Reading a nanobody interface on a methyltransferase, mutation by mutation

One aspartate stands apart at the site explored here: it sits on a strand, while the rest of the site comes from helices and loops. It belongs to our target, an FkbM family methyltransferase from Streptosporangiaceae, possibly a single domain of the full protein.

Target sequence: MTPGVALRSAVAGAMPLRWFGALIRAVYPRLDAELARAAEFVPRGGTAVDVGVWYGPWTAALRRLGCSVVAVEANPRLAALAAAAFPDVRVVSAAASDASGTARLWLPPGGRGAEATASLVHEAGEPVEVRTVTIDELGLSDVRFMKVDVEGHELAALRGAERTVRRDRPLLLVELETRHQDIALVIDLLAGWGYSGSVLTEGRWVPLERFDLAAHQAERAAEVARGFIPRLLRPGEEYVNMVLFRPRP

The binder is a nanobody of 121 residues, with three variable loops called CDR1, CDR2 and CDR3.

Starting sequence: QVQLVESGGGSVQAGGSLRLSCAASGVTSSIVMMGWFRQAPGKQREFVAAIIVSSGSTYYADSVKGRFTITRDNAKNTMYLQMDSLKPEDTAVYYCNALVRLGRKQFTFYWGQGTQVTVSS

Backbone model:
């Protein structure tokens, strides 16, 4: 029963998003497997695009790695937070999609953790009208890295980035969750653009062809739905949902 | 579940010192960060200091940097906040907190009951 105690504690403290954001930026790089190892694979320099910024742990890391960062965040409160936290970063307050326009973003009711689960795909919570943009219309150049983590809207975001990705051939780090979407569609799209994927598991990068991501996630679906409490009792078990796509030689 | 109990609050003159304690109990292996927040009357709760359990790395709000020191005693599961050179604007209820990771982007806080610190000029 995660929402009861955790939500009341966060709400009762009336903690501003800026403080929670600062804590996440301080702590999350040591807890997230891919982010902890970003220096090993993220190209230095050029433009890095952070799609689905959240509290900005990737934006912060990419800045430290010397990238010119463009941050795209659909949740207006998180976008404003990112703009305040990173005055040297171009923050685009919009959902990355396959067309410019407007869309409804579904914000779960309640506390601080709820912001992380906002989605254009899952119609639970309070709708907010937001801008949509394509990555292609942002006028970016020399894009060497792009993270796409938008809670099931990745296919549309990537379709809107086609010209940018084909032109600059960036490394792509993409969240793929079977509970949100048909992940094969994203994998097939990127394969058609000449990309192959790998996952980080047990400390090493394994080609996606040798790792059944859908089965891995299906085995863990109940634990993910319950907020990983059982997994905290078994700390050696991992959950894989990020795929690093590289352009094929 | 995690339980947090603060102690060490009180009244002190400006320029004085206090040491706050926060004892953690329960499923403490799930804690990834411990910290202090404070809330002055009529204000929102604000960050003071934090310590990362695994690395011992510390973080401070600009307003307390150089005056406050956060430490942790692993054997006692207890965190401390040494507060030196106290100012009247440090007057607040101080809350211990623990950040518990439940999933990849899923976190929750546990809070102590709070301890009053009063700094008179």
């Amino acid at each position: 029963m995660t929402p009861g105690v955790a939500l009341r504690s966060a709400v009762a403290g009336a903690m501003p998003l800026r403080w929670f954001g600062a804590l996440i930026r301080a702590v999350y790089p040591r807890l997230d497997a891919e982010l902890a190892r970003a220096a090993e694979f993220v190209p230095r320099g050029g433009t890095a695009v952070d799609v689905g910024v959240w509290y900005g742990p990737w934006t912060a890391a990419l800045r430290r790695l010397g990238c010119s960062v463009v941050a795209v965040e659909a949740n207006p409160r998180l976008a404003a937070l990112a703009a305040a936290a990173f005055p040297d970063v171009r923050v685009v307050s919009a959902a990355a999609s396959d067309a410019s326009g407007t869309a409804r973003l579904w914000l779960p009711p309640g506390g601080r953790g709820a912001e992380a689960t906002a989605s254009l795909v899952h119609e639970a919570g309070e709708p907010v009208e937001v801008r949509t943009v394509t990555i292609d219309e942002l006028g970016l150049s020399d894009v060497r890295f792009m993270k796409v983590d938008v809670e099931g809207h990745e296919l549309a975001a990537l379709r809107g980035a086609e010209r940018t990705v084909r032109r600059d051939r960036p490394l792509l780090l993409v969240e793929l969750e079977t509970r949100h979407q048909d992940i094969a569609l994203v994998i097939d799209l990127l394969a058609g653009w000449g990309y192959s994927g790998s996952v980080l598991t047990e400390g090493r990068w394994v080609p996606l062809e040798r790792f059944d991501l859908a089965a891995h996630q299906a085995e863990r679906a109940a634990e993910v739905a319950r907020g990983f409490i059982p997994r905290l009792l078994r700390p050696g078990e991992e959950y894989v949902n990020m795929v690093l796509f590289r352009p094929r030689p | 579940q995690v339980q947090l109990v603060e102690s060490g609050g009180g009244s002190v003159q400006a320029g004085g010192s206090l040491r706050l304690s926060c004892a953690a109990s329960g499923v403490t292996s799930s804690i990834v960060m411990m910290g202090w927040f404070r809330q002055a009357p009529g204000k929102q709760r604000e960050f003071v200091a934090a310590i990362i359990v695994s690395s011992g790395s510390t973080y401070y709000a600009d307003s307390v940097k150089g005056r406050f020191t956060i430490t942790r005693d692993n054997a006692k599961n207890t965190m401390y906040l040494q507060m030196d050179s106290l100012k009247p604007e440090d007057t607040a209820v101080y809350y211990c907190n623990a950040l518990v990771r439940l999933g990849r982007k899923q976190f929750t806080f546990y809070w102590g009951q709070g301890t009053q610190v009063t700094v008179s000029s």

Numbering runs sequentially along each chain and follows no antibody scheme. Every structure and outcome below is a model's prediction, plausible but untested by experiment. Each candidate is made from the current lead, the best design so far, and compared with it. We begin with the starting sequence, which the model cannot place on the target with confidence.

Can you predict the effect of L99Q, in the binder's CDR3, on complex formation?

Result: Complex formation is predicted to be disfavoured. A hydrophobic side chain gives way to a polar amide, but neither version docks reliably, so no contact explains the decline. L99 stays.

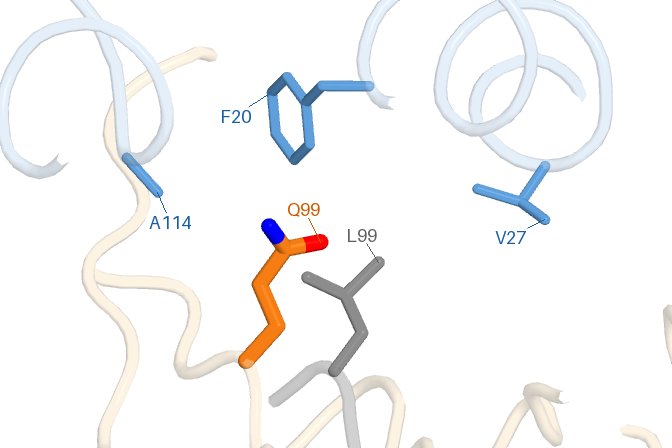
Binder mutation L99Q with target F20, V27 and A114; in the close-ups the old side chain is gray, the new one orange and target residues blue. In every panel, a dashed line is a polar contact in that particular model; the text follows the consensus of the predictions, so the two can differ.

If I may ask, does L102Q, further along CDR3, reduce the binder's hold on the target?

Result: No, the predicted hold is about the same. The placement is uncertain with either residue, so this says little about what the position prefers. The current lead stands.

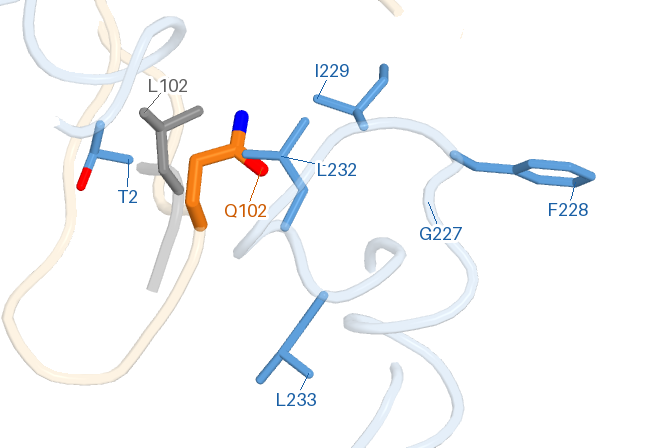
Binder mutation L102Q with target residues including F228, I229 and L232.

If A50S went into CDR2, would the complex be more or less stable?

Result: About equally stable, by prediction. Serine adds just a hydroxyl, and the binder still finds no definite position. A50 is retained.

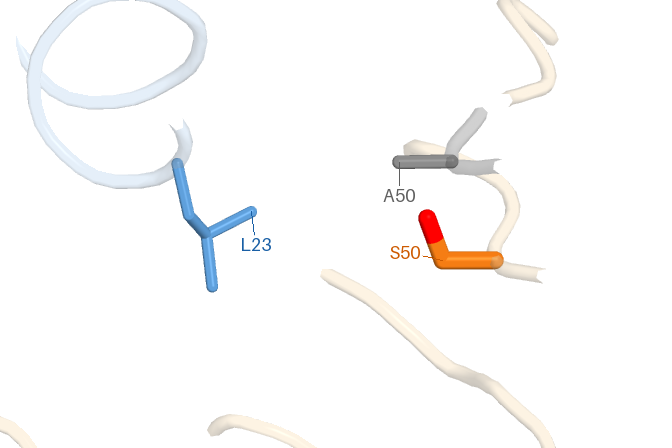
Binder mutation A50S with target L23.

True or false: M33A in CDR1, together with V100I in CDR3, strengthens binding.

Result: True, predicted binding improves greatly. The binder now settles in a definite place, although A33 only grazes target V27 and I100 makes no lasting contact. Perhaps removing the long methionine clears room, or isoleucine helps shape CDR3. The contacts do not explain the gain, and neither mutation can be credited alone. Both enter the current lead.

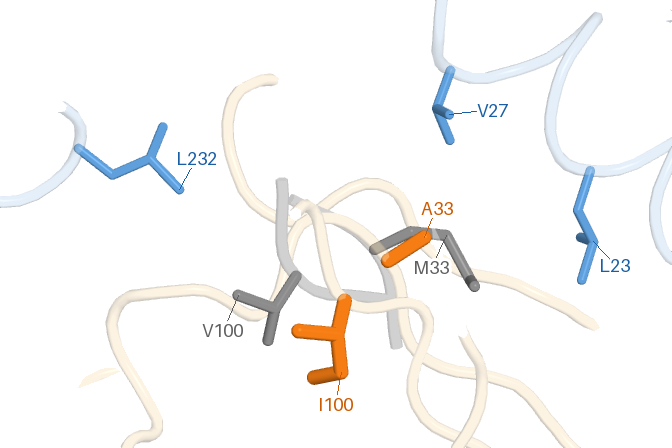
Binder mutations M33A and V100I with target L23, V27 and L232.

Is the V32I variant, in CDR1, worth synthesizing if your goal is tighter binding?

Result: No, it is predicted to bind far worse. Binder V32 rests against target L31, and with isoleucine the model loses its confidence in the docking. Both side chains are hydrophobic and branched, so the likely trouble is that even one extra carbon does not fit. The valine stays.

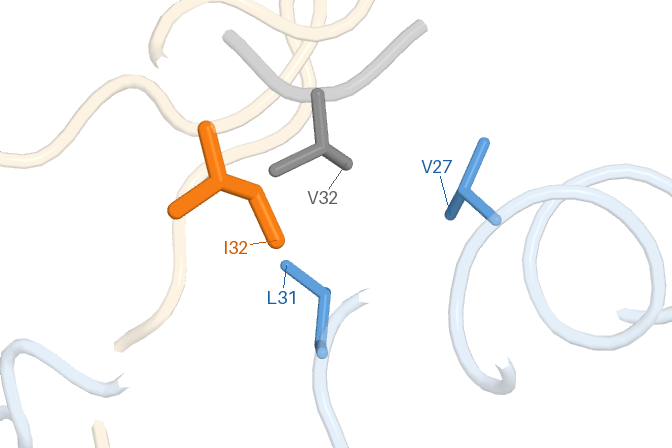
Binder mutation V32I with target V27 and L31.

What do you predict for complex formation with F107D and F109W, both in CDR3?

Result: It is predicted to be strongly disfavoured, with no reliable docking left. In the current lead, F107 nestles among target F20, I24, Y28, L31 and W54, while F109 lies against target M15, F20 and L23. Aspartate would bring a charge into hydrophobic surroundings, and tryptophan may be too bulky. Either or both could be responsible, and the pair is dropped.

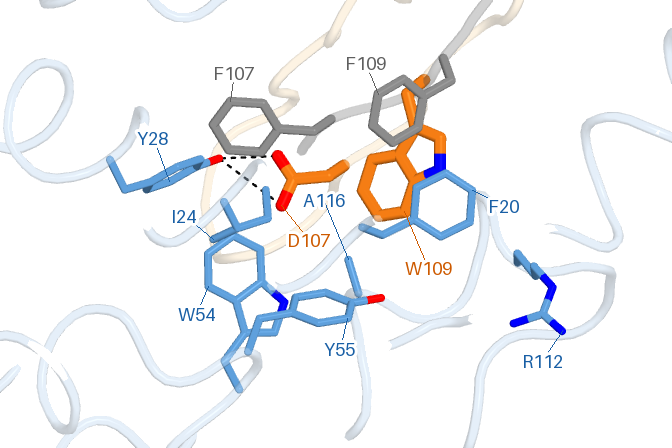
Binder mutations F107D and F109W with target residues including F20, I24, Y28 and W54.

Forgive the question, but does K105V in CDR3 loosen the hold on the target?

Result: Yes, the predicted hold is greatly reduced, and the binder no longer has a settled position. K105 lies along target Y28 and W54 and forms a salt bridge with target D149, the strand aspartate. Lysine can offer aromatic rings a long hydrocarbon stem and still deliver a positive charge at its tip. Valine has neither the reach nor the charge, which probably outweighs any relief from repulsion by nearby target K147. K105 is kept.

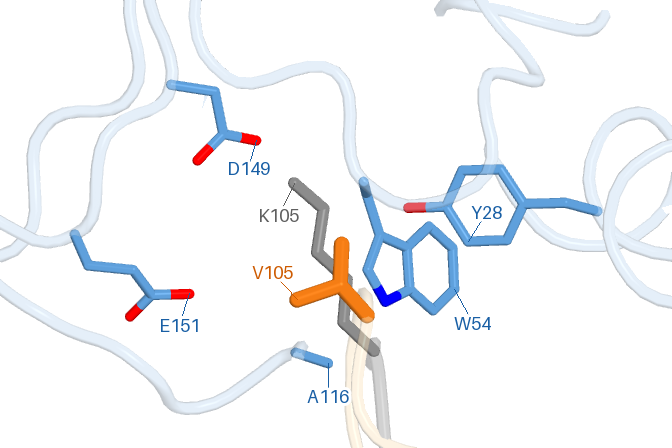
Binder mutation K105V with target residues including Y28, W54 and D149.

With S54F in the binder's CDR2, would the complex be more or less stable?

Result: More stable, in the model. The serine only brushes target R30, whereas phenylalanine lies against target V27, R30 and L31. The ring plausibly covers hydrophobic helix surface, including the stem of the arginine, that serine cannot reach. S54F joins the current lead.

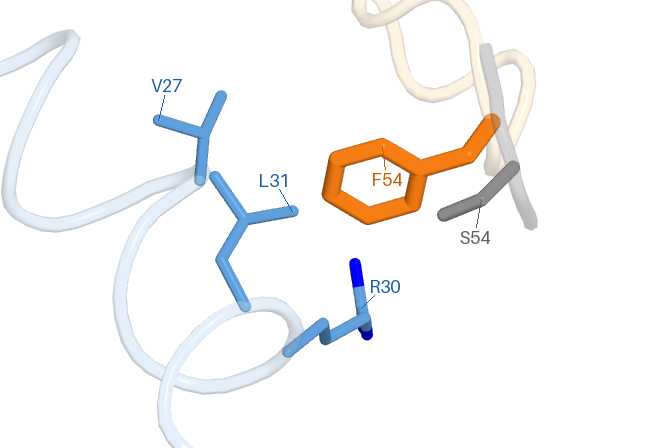
Binder mutation S54F with target V27, R30 and L31.

True or false: the CDR3 pair L99M and F107I strengthens binding.

Result: False; predicted binding gets much weaker. L99 touches target F20 and L23, while methionine keeps only L23. Isoleucine at 107 retains most of the phenylalanine's neighbours but loses target L31. The binder also moves: its K105 leaves target Y28 and its R104 leaves target N241. New contacts, including a backbone hydrogen bond between binder R104 and target Y28, apparently do not compensate. This candidate cannot separate the two mutations, and neither is kept.

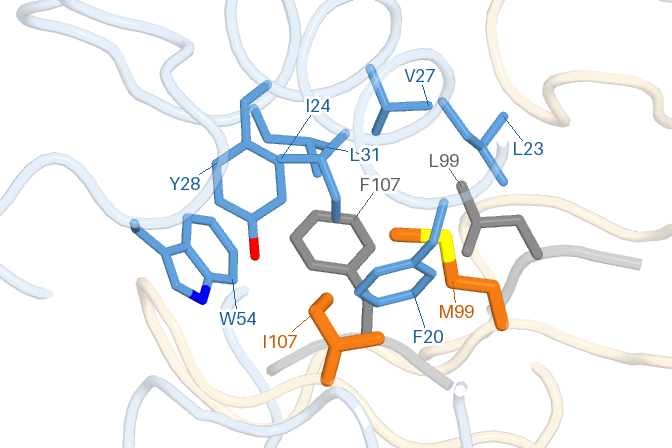
Binder mutations L99M and F107I with target residues including F20, L23, Y28 and L31.

For tighter binding, would G103Q in CDR3 be worth making?

Result: No, it is expected to bind worse. Glycine lightly touches target G227 and I229, and glutamine just as lightly touches target V224 and R231. The binder repositions, and although its R104 reaches target M242, its F107 loses target F20. Glycine may allow a backbone shape or a close approach that glutamine hinders. G103 stays.

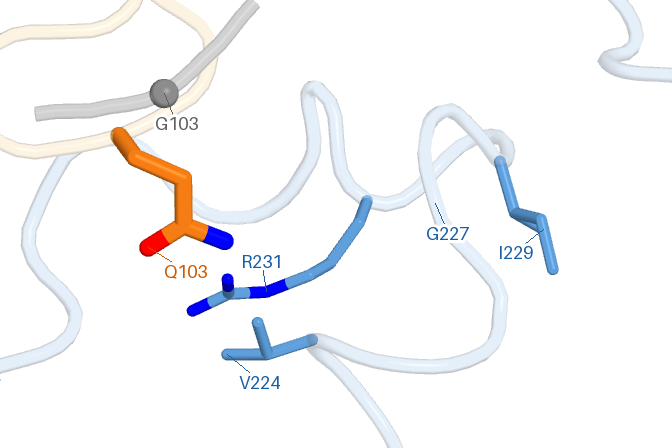
Binder mutation G103Q with target V224, G227, I229 and R231.

How do you expect R101Y, in CDR3, to affect complex formation?

Result: It is predicted to leave complex formation roughly unaffected. Arginine leans on target L31 and L232, and tyrosine on target Y28 and L31. As the binder adjusts, its R104 gives up a salt bridge with target D32 and contact with N241 but meets target Y239. Binder W111 leaves target M15, while binder T108 meets target R8. Gains and losses seem to cancel, and the current lead keeps R101.

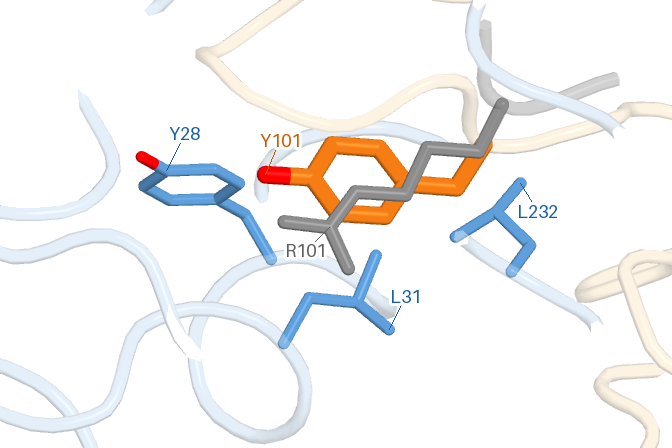
Binder mutation R101Y with target Y28, L31 and L232.

Might I ask whether L99M, on its own, reduces the hold on the target?

Result: Yes, the predicted hold is much reduced. Methionine touches target L23, I24 and V27 but abandons F20. The binder sits differently, with new contacts elsewhere, yet its F54 loses target V27 and R30, and its R104 loses the salt bridge to target D32. Since glutamine also fared worse here, leucine's compact, branched hydrophobic shape may be what suits this spot. L99M alone is enough for a large loss, so its earlier pairing cannot tell us the cost of F107I. L99 remains.

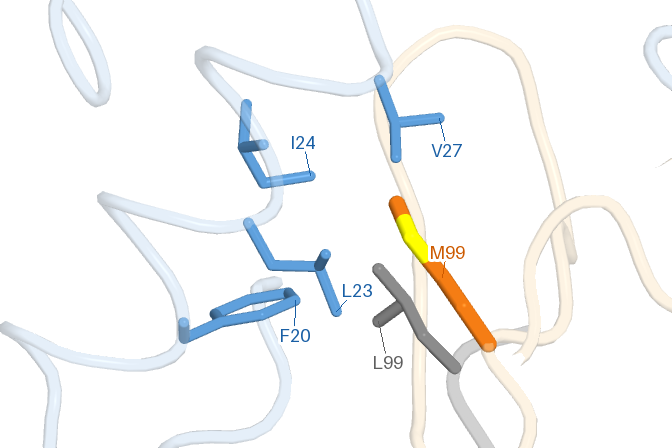
Binder mutation L99M with target F20, L23, I24 and V27.

If F54S in CDR2 and F107Y in CDR3 went in together, would the complex be more or less stable?

Result: Far less stable, by prediction, with no dependable placement. Restoring serine removes the ring that covers target V27, R30 and L31. However, the earlier lead with serine at 54 did dock, and this candidate differs from it only by F107Y. That points to the tyrosine, whose hydroxyl may be crowded or lack a partner among target F20, I24, Y28, L31 and W54. Both phenylalanines stay.

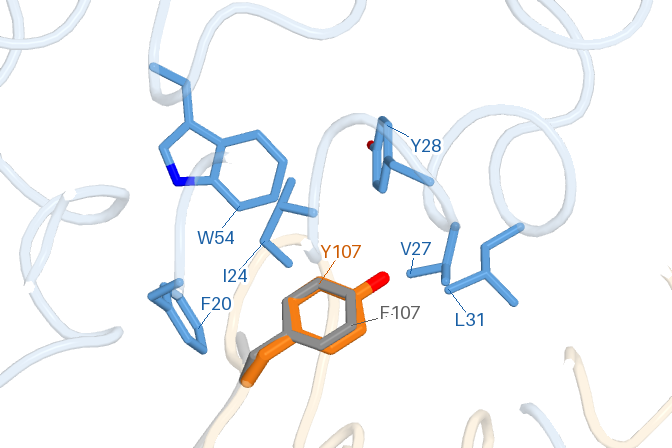
Binder mutation F107Y with target residues including F20, I24, Y28, L31 and W54.

True or false: V32Y in CDR1 combined with F109I in CDR3 strengthens binding.

Result: False; predicted binding gets far weaker, and the docking becomes uncertain. In the current lead, binder V32 skims target V27 and L31, and F109 rests on target M15 and F20. Tyrosine is large for a position where even isoleucine fared badly, and isoleucine at 109 removes a flat aromatic face. The blame cannot be divided, and both mutations are discarded.

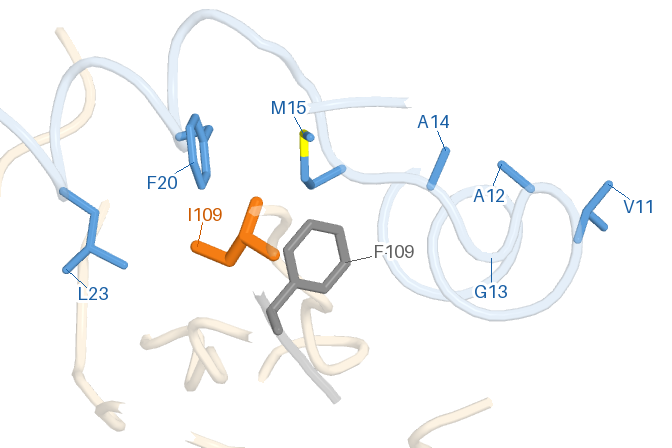
Binder mutation F109I with target residues including M15, F20 and L23.

Is the F109Y variant, in CDR3, worth synthesizing for tighter binding?

Result: Yes, likely worth it, as predicted binding is far better. Tyrosine preserves the contacts with target M15 and F20, adds one with target R112, and hydrogen bonds to the backbone of M15. Binder L99 also gains contact with target V27. The same hydroxyl that seems unwelcome at 107 appears to find a polar partner here, without sacrificing the ring's packing. F109Y goes into the current lead.

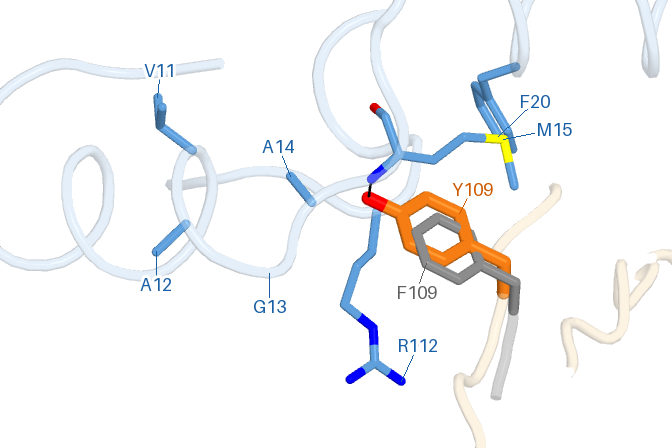
Binder mutation F109Y with target residues including M15, F20 and R112.

What is your prediction for complex formation with R101Y and T108Y, both in CDR3?

Result: It is predicted to be strongly disfavoured. Tyrosine at 101 adds target Y28 to the existing L31 contact. T108, however, touches target R112 and hydrogen bonds to its backbone, whereas Y108 makes no consistent contact. The binder shifts, costing Y109 its hydrogen bond, F54 its contact with target L31, and L99 its contact with target V27. Binder R104 also nears the like charge of target R179. Because R101Y was about neutral in an earlier lead, T108Y is the stronger suspect, though it is never tried alone. Neither is adopted.

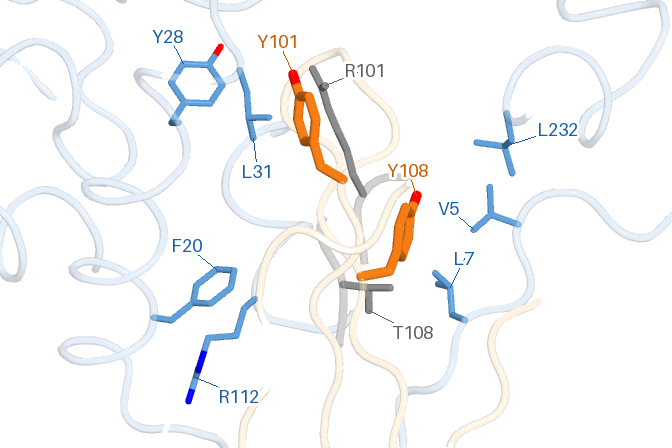
Binder mutations R101Y and T108Y with target residues including Y28, L31 and R112.

The best design overall carries M33A, V100I, S54F and F109Y. It is predicted to bind far better than the starting sequence, and its interface is modelled with confidence.

Final sequence: QVQLVESGGGSVQAGGSLRLSCAASGVTSSIVAMGWFRQAPGKQREFVAAIIVFSGSTYYADSVKGRFTITRDNAKNTMYLQMDSLKPEDTAVYYCNALIRLGRKQFTYYWGQGTQVTVSS

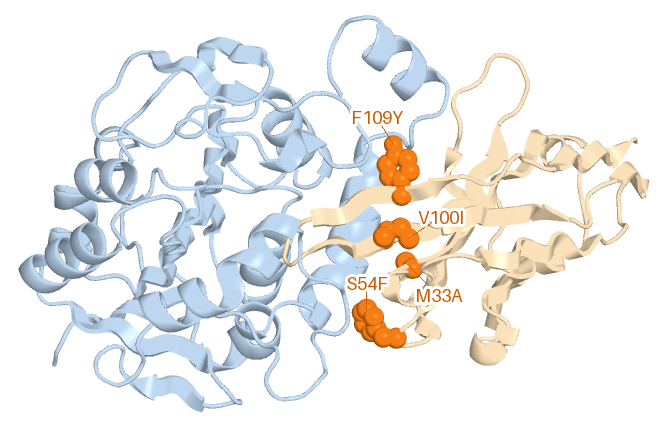
The whole final complex, with the target pale blue, the binder pale orange and the side chains that differ from the start as orange spheres.

So what does this target want from a binder? The predictions favor hydrophobic side chains of closely matched shape along its helical surface from F20 to L31. In the binder, that means phenylalanine at 107, reaching as far as target W54, leucine at 99, phenylalanine at 54 and a small valine at 32. Alanine at 33 and isoleucine at 100 are favored as a pair. Binder F37, F47 and W111 add framework contacts around target M15 and W19, though no candidate varies them.

Around this core, the predictions favor polar groups with definite partners. Binder K105 pairs with target D149, binder R104 with target D32 and E34, and binder T108 and Y109 with the backbone of target R112 and M15, respectively. Of these, lysine at 105 and tyrosine at 109 have the support of single mutations.

The predictions argue against enlarging binder position 32, swapping L99 for methionine or glutamine, replacing G103 with glutamine, trading K105 for a short uncharged residue, or adding a hydroxyl to F107. Hydrophobicity alone is not enough in these models: a side chain also needs to fit without displacing the contacts around it.